Interviewer: What is the target?

Designer: An SMI1-KNR4 cell-wall protein from Burkholderiales, possibly just one domain of it.

Interviewer: Here is the target's sequence: MPSIRDLAEKHPELLRGDRKETEDRLSAVEKALDVRLPPDVRWLLLECGYGAVHAVSNIQQSIDDTFRFRASAGLDPRYVVLDDKGDAGVVLLDTSDESGPVVWADWRSAGLLHTGTGDSELFKSFSAWVEDRILDLGDE

And the starting design, a 76-residue minibinder: MSREEFVRLFYELVELLRQGAEAESPEERDRVFQEFKQKQRIFMDKVDLFGDEFDIIRDYIMEKGAEFRADYERHQ

Folding the sequences together gives this model.
Amino acid sequence: MPSIRDLAEKHPELLRGDRKETEDRLSAVEKALDVRLPPDVRWLLLECGYGAVHAVSNIQQSIDDTFRFRASAGLDPRYVVLDDKGDAGVVLLDTSDESGPVVWADWRSAGLLHTGTGDSELFKSFSAWVEDRILDLGDE
Amino acid sequence: MSREEFVRLFYELVELLRQGAEAESPEERDRVFQEFKQKQRIFMDKVDLFGDEFDIIRDYIMEKGAEFRADYERHQ
């Protein structure tokens, strides 16, 4: 399984954007959400920013979406919303595992992930999620 | 107020924002708005007890609260 760094070296035009986050900003996000961002997520945002792949939509949007899902949909506090795709689902980062697994679930299932019932797709690490997004973009 | 109680108050405010946006009657909208105002006052009085830890959620509540008030006043 390639690392996030390997993916960024192989696909710089897809992963490297023109805006990167700062350590101070990410630390403030971690405080607001009461999570620790997995290392590969942190590395991508600090070193690559927001590329064409949209593995993370936008950190401010992620914060706002996480607040809403925690308040109204029963989202477990370990999860951070990476991308709310509406009817196409919600993409959730599991921050309790350092590999940063990602769950793509129906929005109604976001509060039910602990039960194992509902439609979802699991990416066993953040780098697996990013690789999937690269492949999806290449198929366009 | 404990840190945990403060965080719970924050998420109560976020839920009230949803209820206000989805309210189906003027009576429900008014009740939700009045509860939001009460809890927002408590929230703003307490947020600085935690230093700058909750600056992001303070800013969120200020912004979304202003939007809620503007929407409420448009429906008066």

Where do they meet?

Designer: The binder's first and third helices lie against a helical patch of the target, running from Ala28 to Ala32 and from Ile63 to Ser72. All structures and effects here are computed predictions, not measurements. Each mutant is compared with the incumbent, the best design so far.

Interviewer: The binder's Ile56, in helix 3, rests against the target's Ala28, Val29, Ala32 and Ile63. Is Ile56Trp affinity-enhancing, affinity-reducing or neutral?

Designer: Strongly affinity-reducing, by prediction. No reliable bound arrangement emerges. The indole is probably too bulky for the space among those aliphatic side chains.

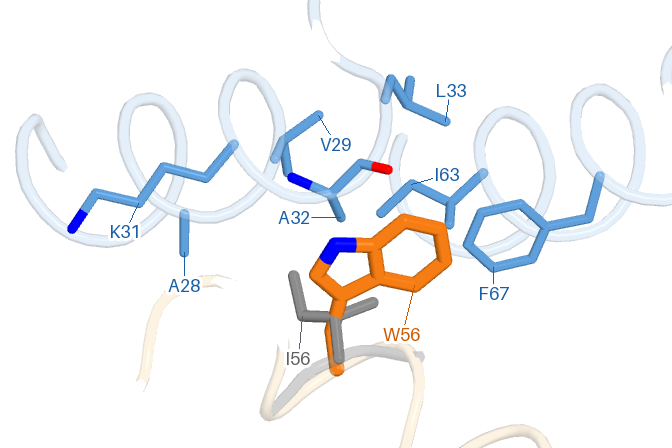
Ile56Trp overlaid on the incumbent's pose near Ala28, Val29, Ala32 and Ile63, with the old side chain gray, the new orange and target residues blue. Only one of the repeated predictions is pictured each time, with dashes for its possible hydrogen bonds; some don't hold up in repeat predictions, and the text doesn't count them.

Interviewer: Glu53, on the same helix, grazes the target's Lys31. Does Glu53Tyr improve binding, or is it a liability?

Designer: It's a major predicted liability, leaving the binder's placement uncertain. Losing a negative charge near the lysine may matter, though so faint a contact hardly explains it.

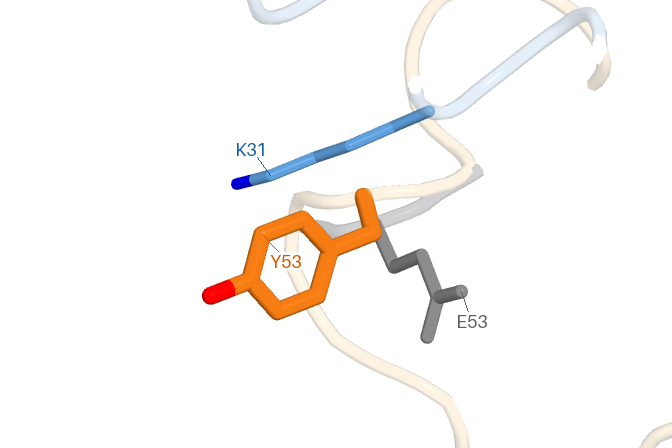
Glu53Tyr overlaid on the incumbent's pose, beside the target's Lys31.

Interviewer: In the binder's helix 1, Glu15 hydrogen-bonds to the target's Ser72. Rate Glu15Asp as positive, negative or null for affinity.

Designer: Positive, the prediction says, and this mutant becomes the incumbent. Aspartate keeps the bond to Ser72. With one fewer methylene, it may hold its carboxylate in place at less cost in flexibility.

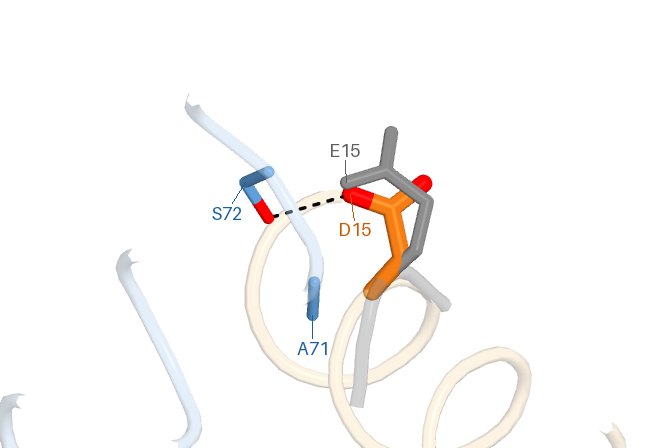
Glu15Asp with the target's Ala71 and Ser72.

Interviewer: The binder's Asp52, in helix 3, just brushes the target's Lys31. With Asp52Gln, is binding increased, decreased or unchanged?

Designer: Essentially unchanged in the model, so the incumbent stays. Glutamine makes no lasting contact, which suggests the aspartate contributes little.

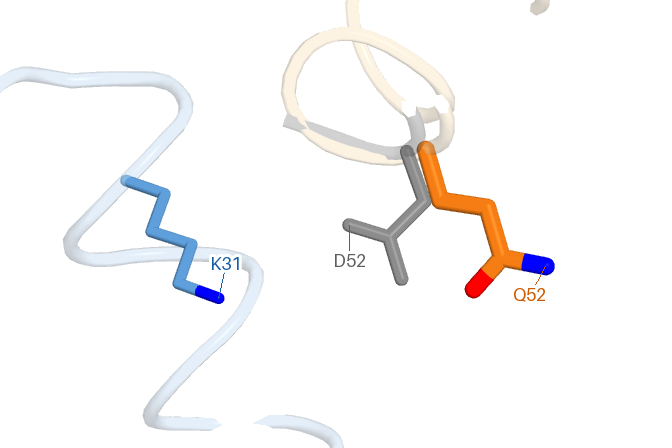
Asp52Gln near the target's Lys31.

Interviewer: Glu4, early in the binder's helix 1, has no stable contact with the target. Could you say whether Glu4Pro is favourable?

Designer: No, it's predicted to be very unfavourable, with no convincing complex. Proline lacks a backbone amide hydrogen and might distort the start of the helix, but the contacts offer no explanation.

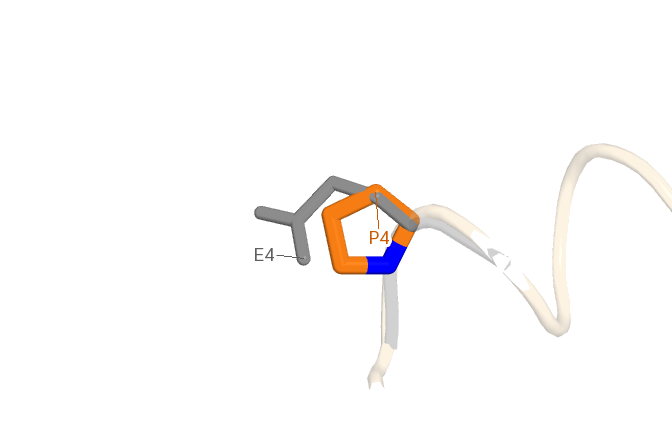
Glu4Pro overlaid on the incumbent's pose, with no target residue near enough to draw.

Interviewer: The binder's Val14 sits against the target's Phe67 and Ala71. How would you classify Val14Ile?

Designer: As sharply reducing predicted affinity. The binder no longer docks dependably. Isoleucine adds only one carbon, so I infer there is very little spare room.

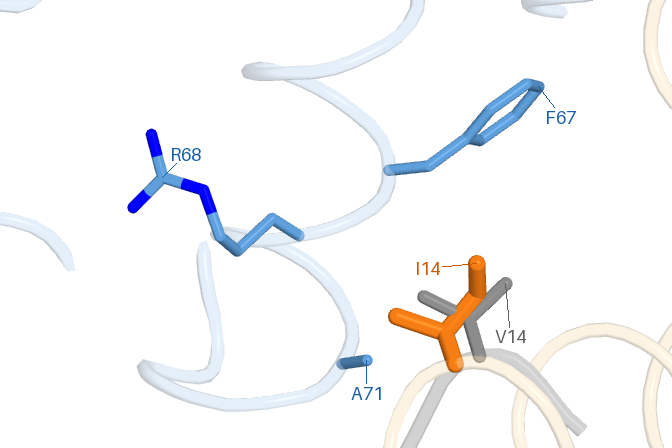
Val14Ile with the target's Phe67, Arg68 and Ala71.

Interviewer: The binder's Tyr11, in helix 1, lies against the target's Phe67, Arg70 and Ala71, and hydrogen-bonds to Arg70. Is Tyr11Ser an improvement or a liability?

Designer: A severe liability in the prediction, which finds no trustworthy pose. Serine has a hydroxyl too, but presumably lacks the reach and surface to span those residues.

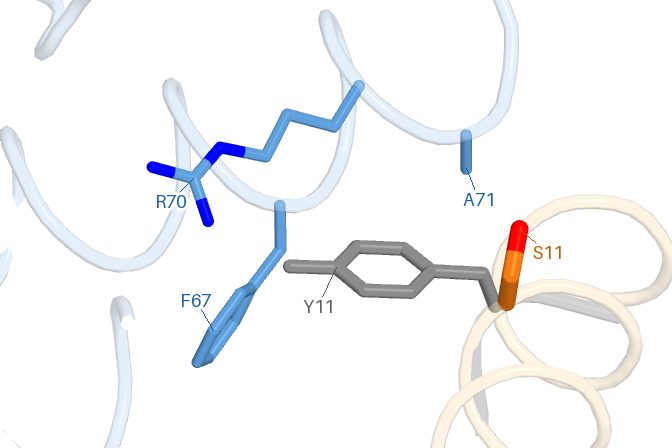
Tyr11Ser overlaid on the incumbent's pose, facing the target's Phe67, Arg70 and Ala71.

Interviewer: Back to the binder's Ile56, amid the target's Ala28, Val29, Ala32 and Ile63. Is Ile56Arg positive, negative or null?

Designer: Strongly negative for computed affinity, with no settled binding mode. Arginine would push a long, charged side chain into a nonpolar patch. Like tryptophan, it probably outgrows the space.

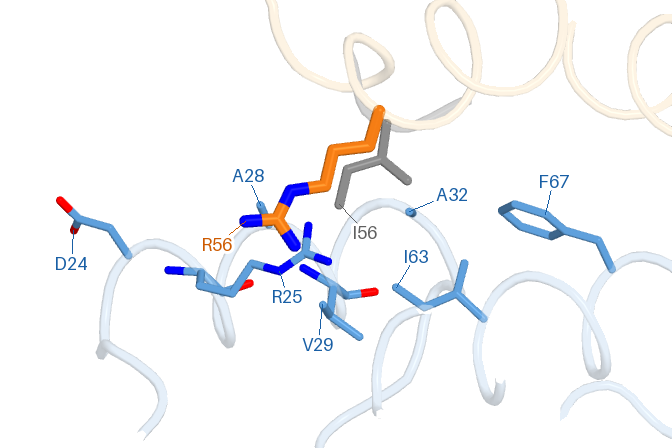
Ile56Arg overlaid on the incumbent's pose, near the target's Arg25, Ala28, Val29, Ala32 and Ile63.

Interviewer: The incumbent's Asp15 hydrogen-bonds to the target's Ser72. What does Asp15Leu do to binding?

Designer: Predicted binding is greatly decreased, and the docking becomes doubtful. Leucine is similar in shape, but its side chain cannot hydrogen-bond, the likeliest cause.

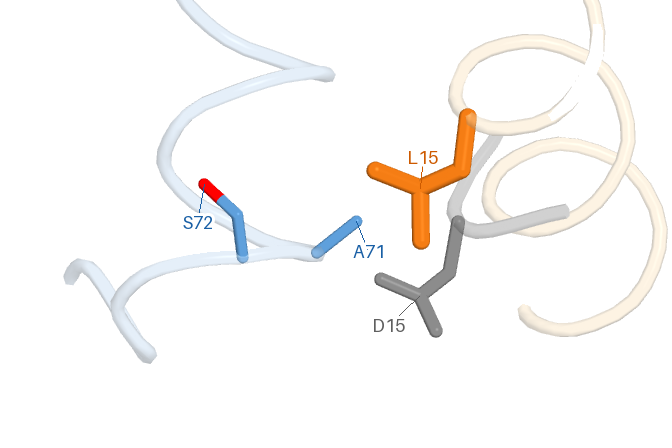
Asp15Leu with the target's Ala71 and Ser72.

Interviewer: Phe10, in the binder's helix 1, leans on the target's Phe67. Is Phe10Leu a favourable change?

Designer: No, highly unfavourable as modelled, without a credible bound pose. Being hydrophobic seems insufficient here. The ring may be needed to meet Phe67 or to support the binder's own core.

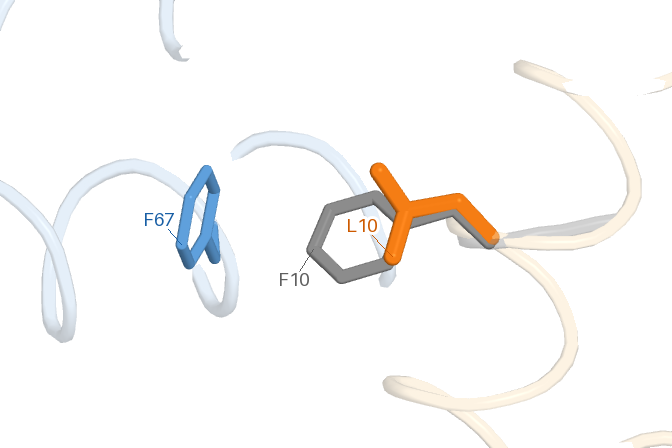
Phe10Leu overlaid on the incumbent's pose, next to the target's Phe67.

Interviewer: Take the binder's Tyr11 again, touching the target's Phe67 and Ala71 and bonded to Arg70. Does Tyr11Asp enhance affinity, reduce it or neither?

Designer: It reduces predicted affinity heavily, and no clear complex forms. Aspartate could in principle pair with arginine, but it likely cannot replace the ring's packing.

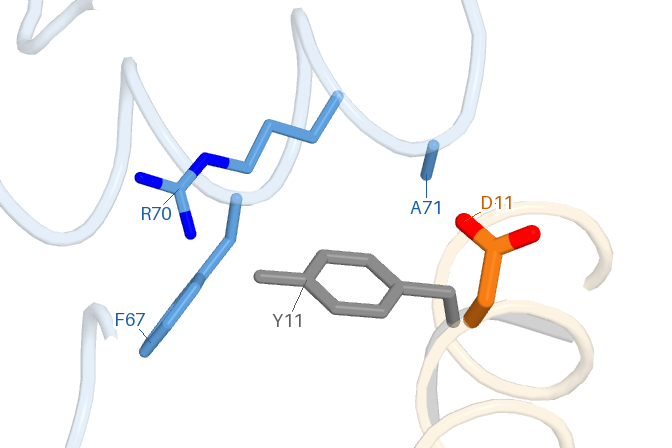
Tyr11Asp overlaid on the incumbent's pose, with the target's Phe67, Arg70 and Ala71.

Interviewer: The binder's Arg18, in helix 1, only skims the target's Ser72. Does Arg18Phe help or hurt?

Designer: It hurts predicted binding badly, and the pose becomes unreliable. A rigid, nonpolar ring may suit this polar edge poorly, though that slight contact doesn't account for so large a loss.

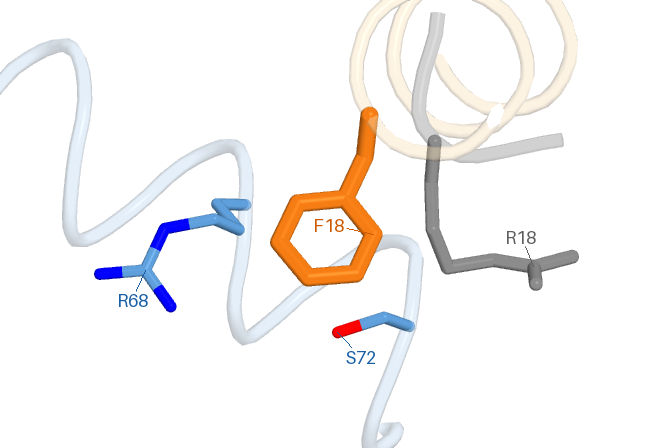
Arg18Phe with the target's Arg68 and Ser72.

Interviewer: Rate Tyr11Lys, replacing the binder's ring against the target's Phe67, Arg70 and Ala71.

Designer: Very negative in the model, which cannot place the binder with confidence. Lysine has length but no flat face, and its charge may repel Arg70.

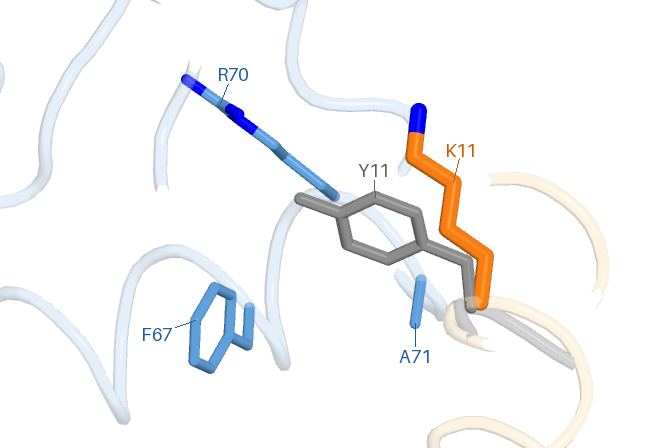
Tyr11Lys overlaid on the incumbent's pose, opposite the target's Phe67, Arg70 and Ala71.

Interviewer: The binder's Tyr60, in helix 3, presses on the target's Asp64 and Phe67. Is binding increased, decreased or unchanged by Tyr60Phe?

Designer: Decreased, by a wide predicted margin, with no dependable pose. Only the hydroxyl is removed. It may suit the polar surroundings of Asp64, but the incumbent shows no hydrogen bond from it to the target, so the cause is unclear.

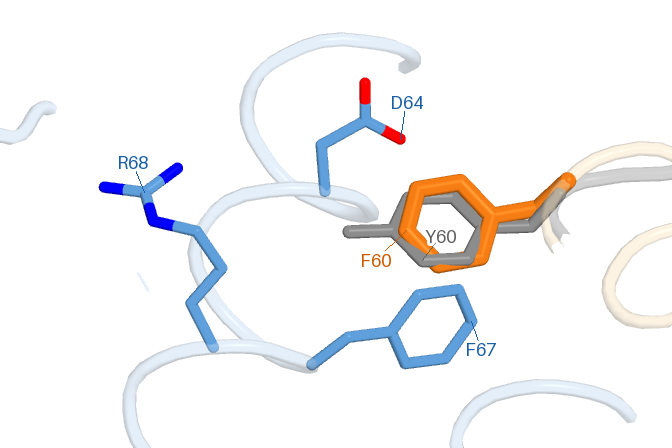
Tyr60Phe overlaid on the incumbent's pose, with the target's Asp64, Phe67 and Arg68.

Interviewer: Arg3, in the binder's helix 1, makes no persistent target contact. Would Arg3Asn be favourable?

Designer: No, it's computed to be very unfavourable, and the complex is left in doubt. The contacts don't explain this. Asparagine's weaker preference for helices is one possibility.

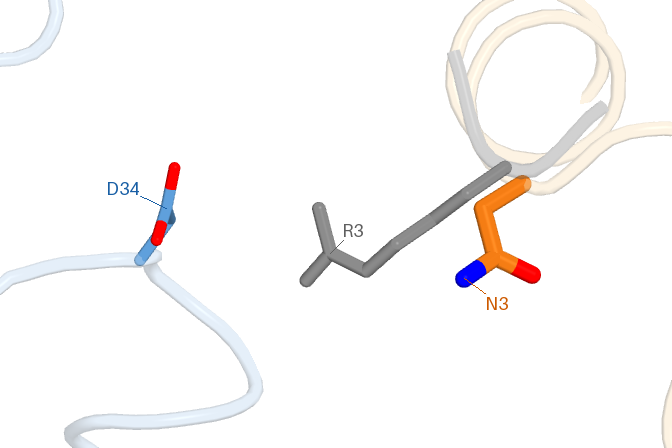
Arg3Asn with the target's Asp34.

Interviewer: The binder's Lys64, in helix 3, lightly touches the target's Asp64. Classify Lys64Arg.

Designer: Neutral for predicted affinity, so the incumbent keeps lysine. Arginine does form a salt bridge with Asp64. An exposed ion pair competes with water, which may be why the extra contact brings no clear gain.

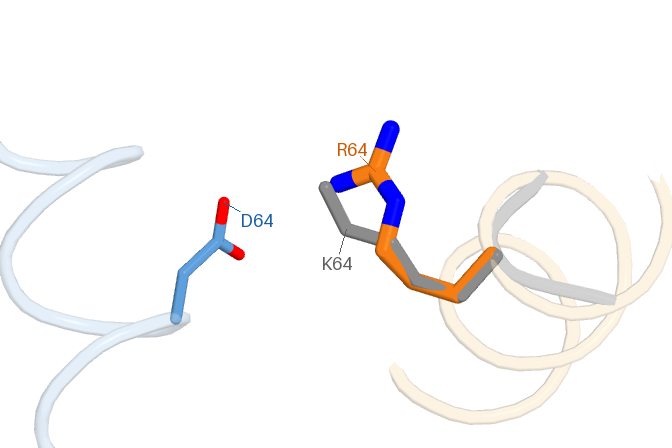
The binder's Lys64Arg with the target's Asp64.

Interviewer: Ile57, also in the binder's helix 3, nestles against the target's Phe67. Is Ile57Met an improvement or a liability?

Designer: It improves predicted binding, and joins Asp15 in the new incumbent. Methionine contacts the same Phe67. Its flexible, unbranched chain may fit the ring more closely, and sulfur generally interacts well with aromatics.

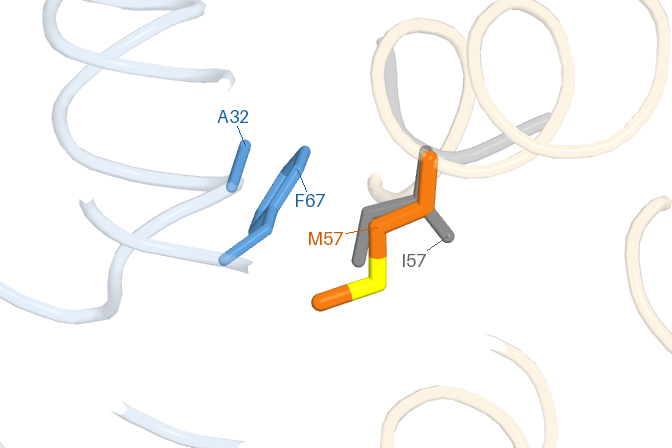
Ile57Met with the target's Ala32 and Phe67.

Interviewer: That incumbent's Asp15 still hydrogen-bonds to the target's Ser72. How do you rate Asp15Tyr?

Designer: Negative for predicted affinity, so aspartate stays. Tyrosine rests on the target's Ala71, and the binder's Arg18 now packs against Ser72, but the hydrogen bond is gone. That packing may compensate in part, which would explain a milder loss than leucine's.

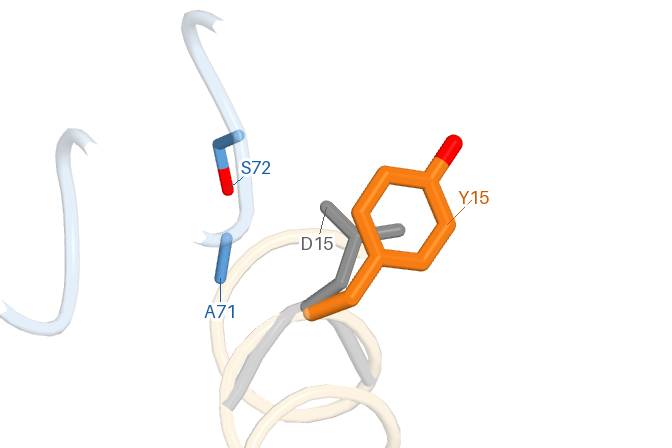
Asp15Tyr with the target's Ala71 and Ser72.

Interviewer: The binder's Tyr11 still covers the target's Phe67, Arg70 and Ala71, with its bond to Arg70. What is the effect of Tyr11Asn?

Designer: Much decreased binding is predicted, with no well-defined pose. Asparagine can hydrogen-bond but, like serine, aspartate and lysine, lacks the broad ring this position appears to need.

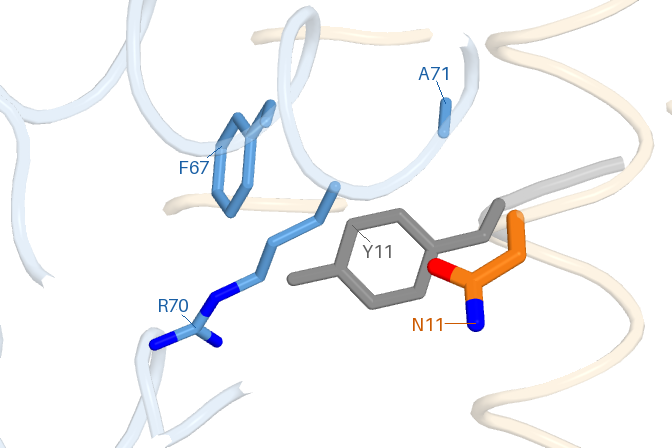
Tyr11Asn overlaid on the incumbent's pose, near the target's Phe67, Arg70 and Ala71.

Interviewer: Which design comes out best overall?

Designer: Glu15Asp+Ile57Met, which has a confidently modelled interface and is predicted to bind far better than the start: MSREEFVRLFYELVDLLRQGAEAESPEERDRVFQEFKQKQRIFMDKVDLFGDEFDIMRDYIMEKGAEFRADYERHQ

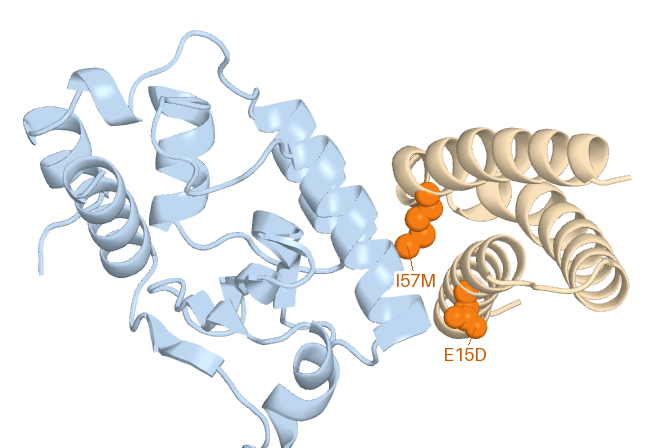
The whole final complex, target pale blue and binder pale orange, with the Glu15Asp and Ile57Met side chains as orange spheres.

Interviewer: So what does this target want from a binder?

Designer: The predictions favour close packing around the target's Phe67, which the binder's residues 10, 11, 14, 56, 57 and 60 all touch. They prefer phenylalanine at 10, a small valine at 14, a flexible methionine at 57 and tyrosines at 11 and 60, with Tyr11 also bonding to the target's Arg70. Position 56 suits a compact aliphatic side chain, isoleucine, against the target's Ala28, Val29, Ala32 and Ile63. Position 15 suits a short carboxylate that bonds to the target's Ser72.

The predictions argue against extra bulk at the binder's 14 or 56, charge at 56, losing a ring at 10 or 11, removing Tyr60's hydroxyl, and giving up the hydrogen bond at 15. Positions 52 and 64 tolerate the polar swaps tried, without gain. Sparse contact is no guarantee of freedom, though, since the changes at 3, 4, 18 and 53 all carry large predicted costs.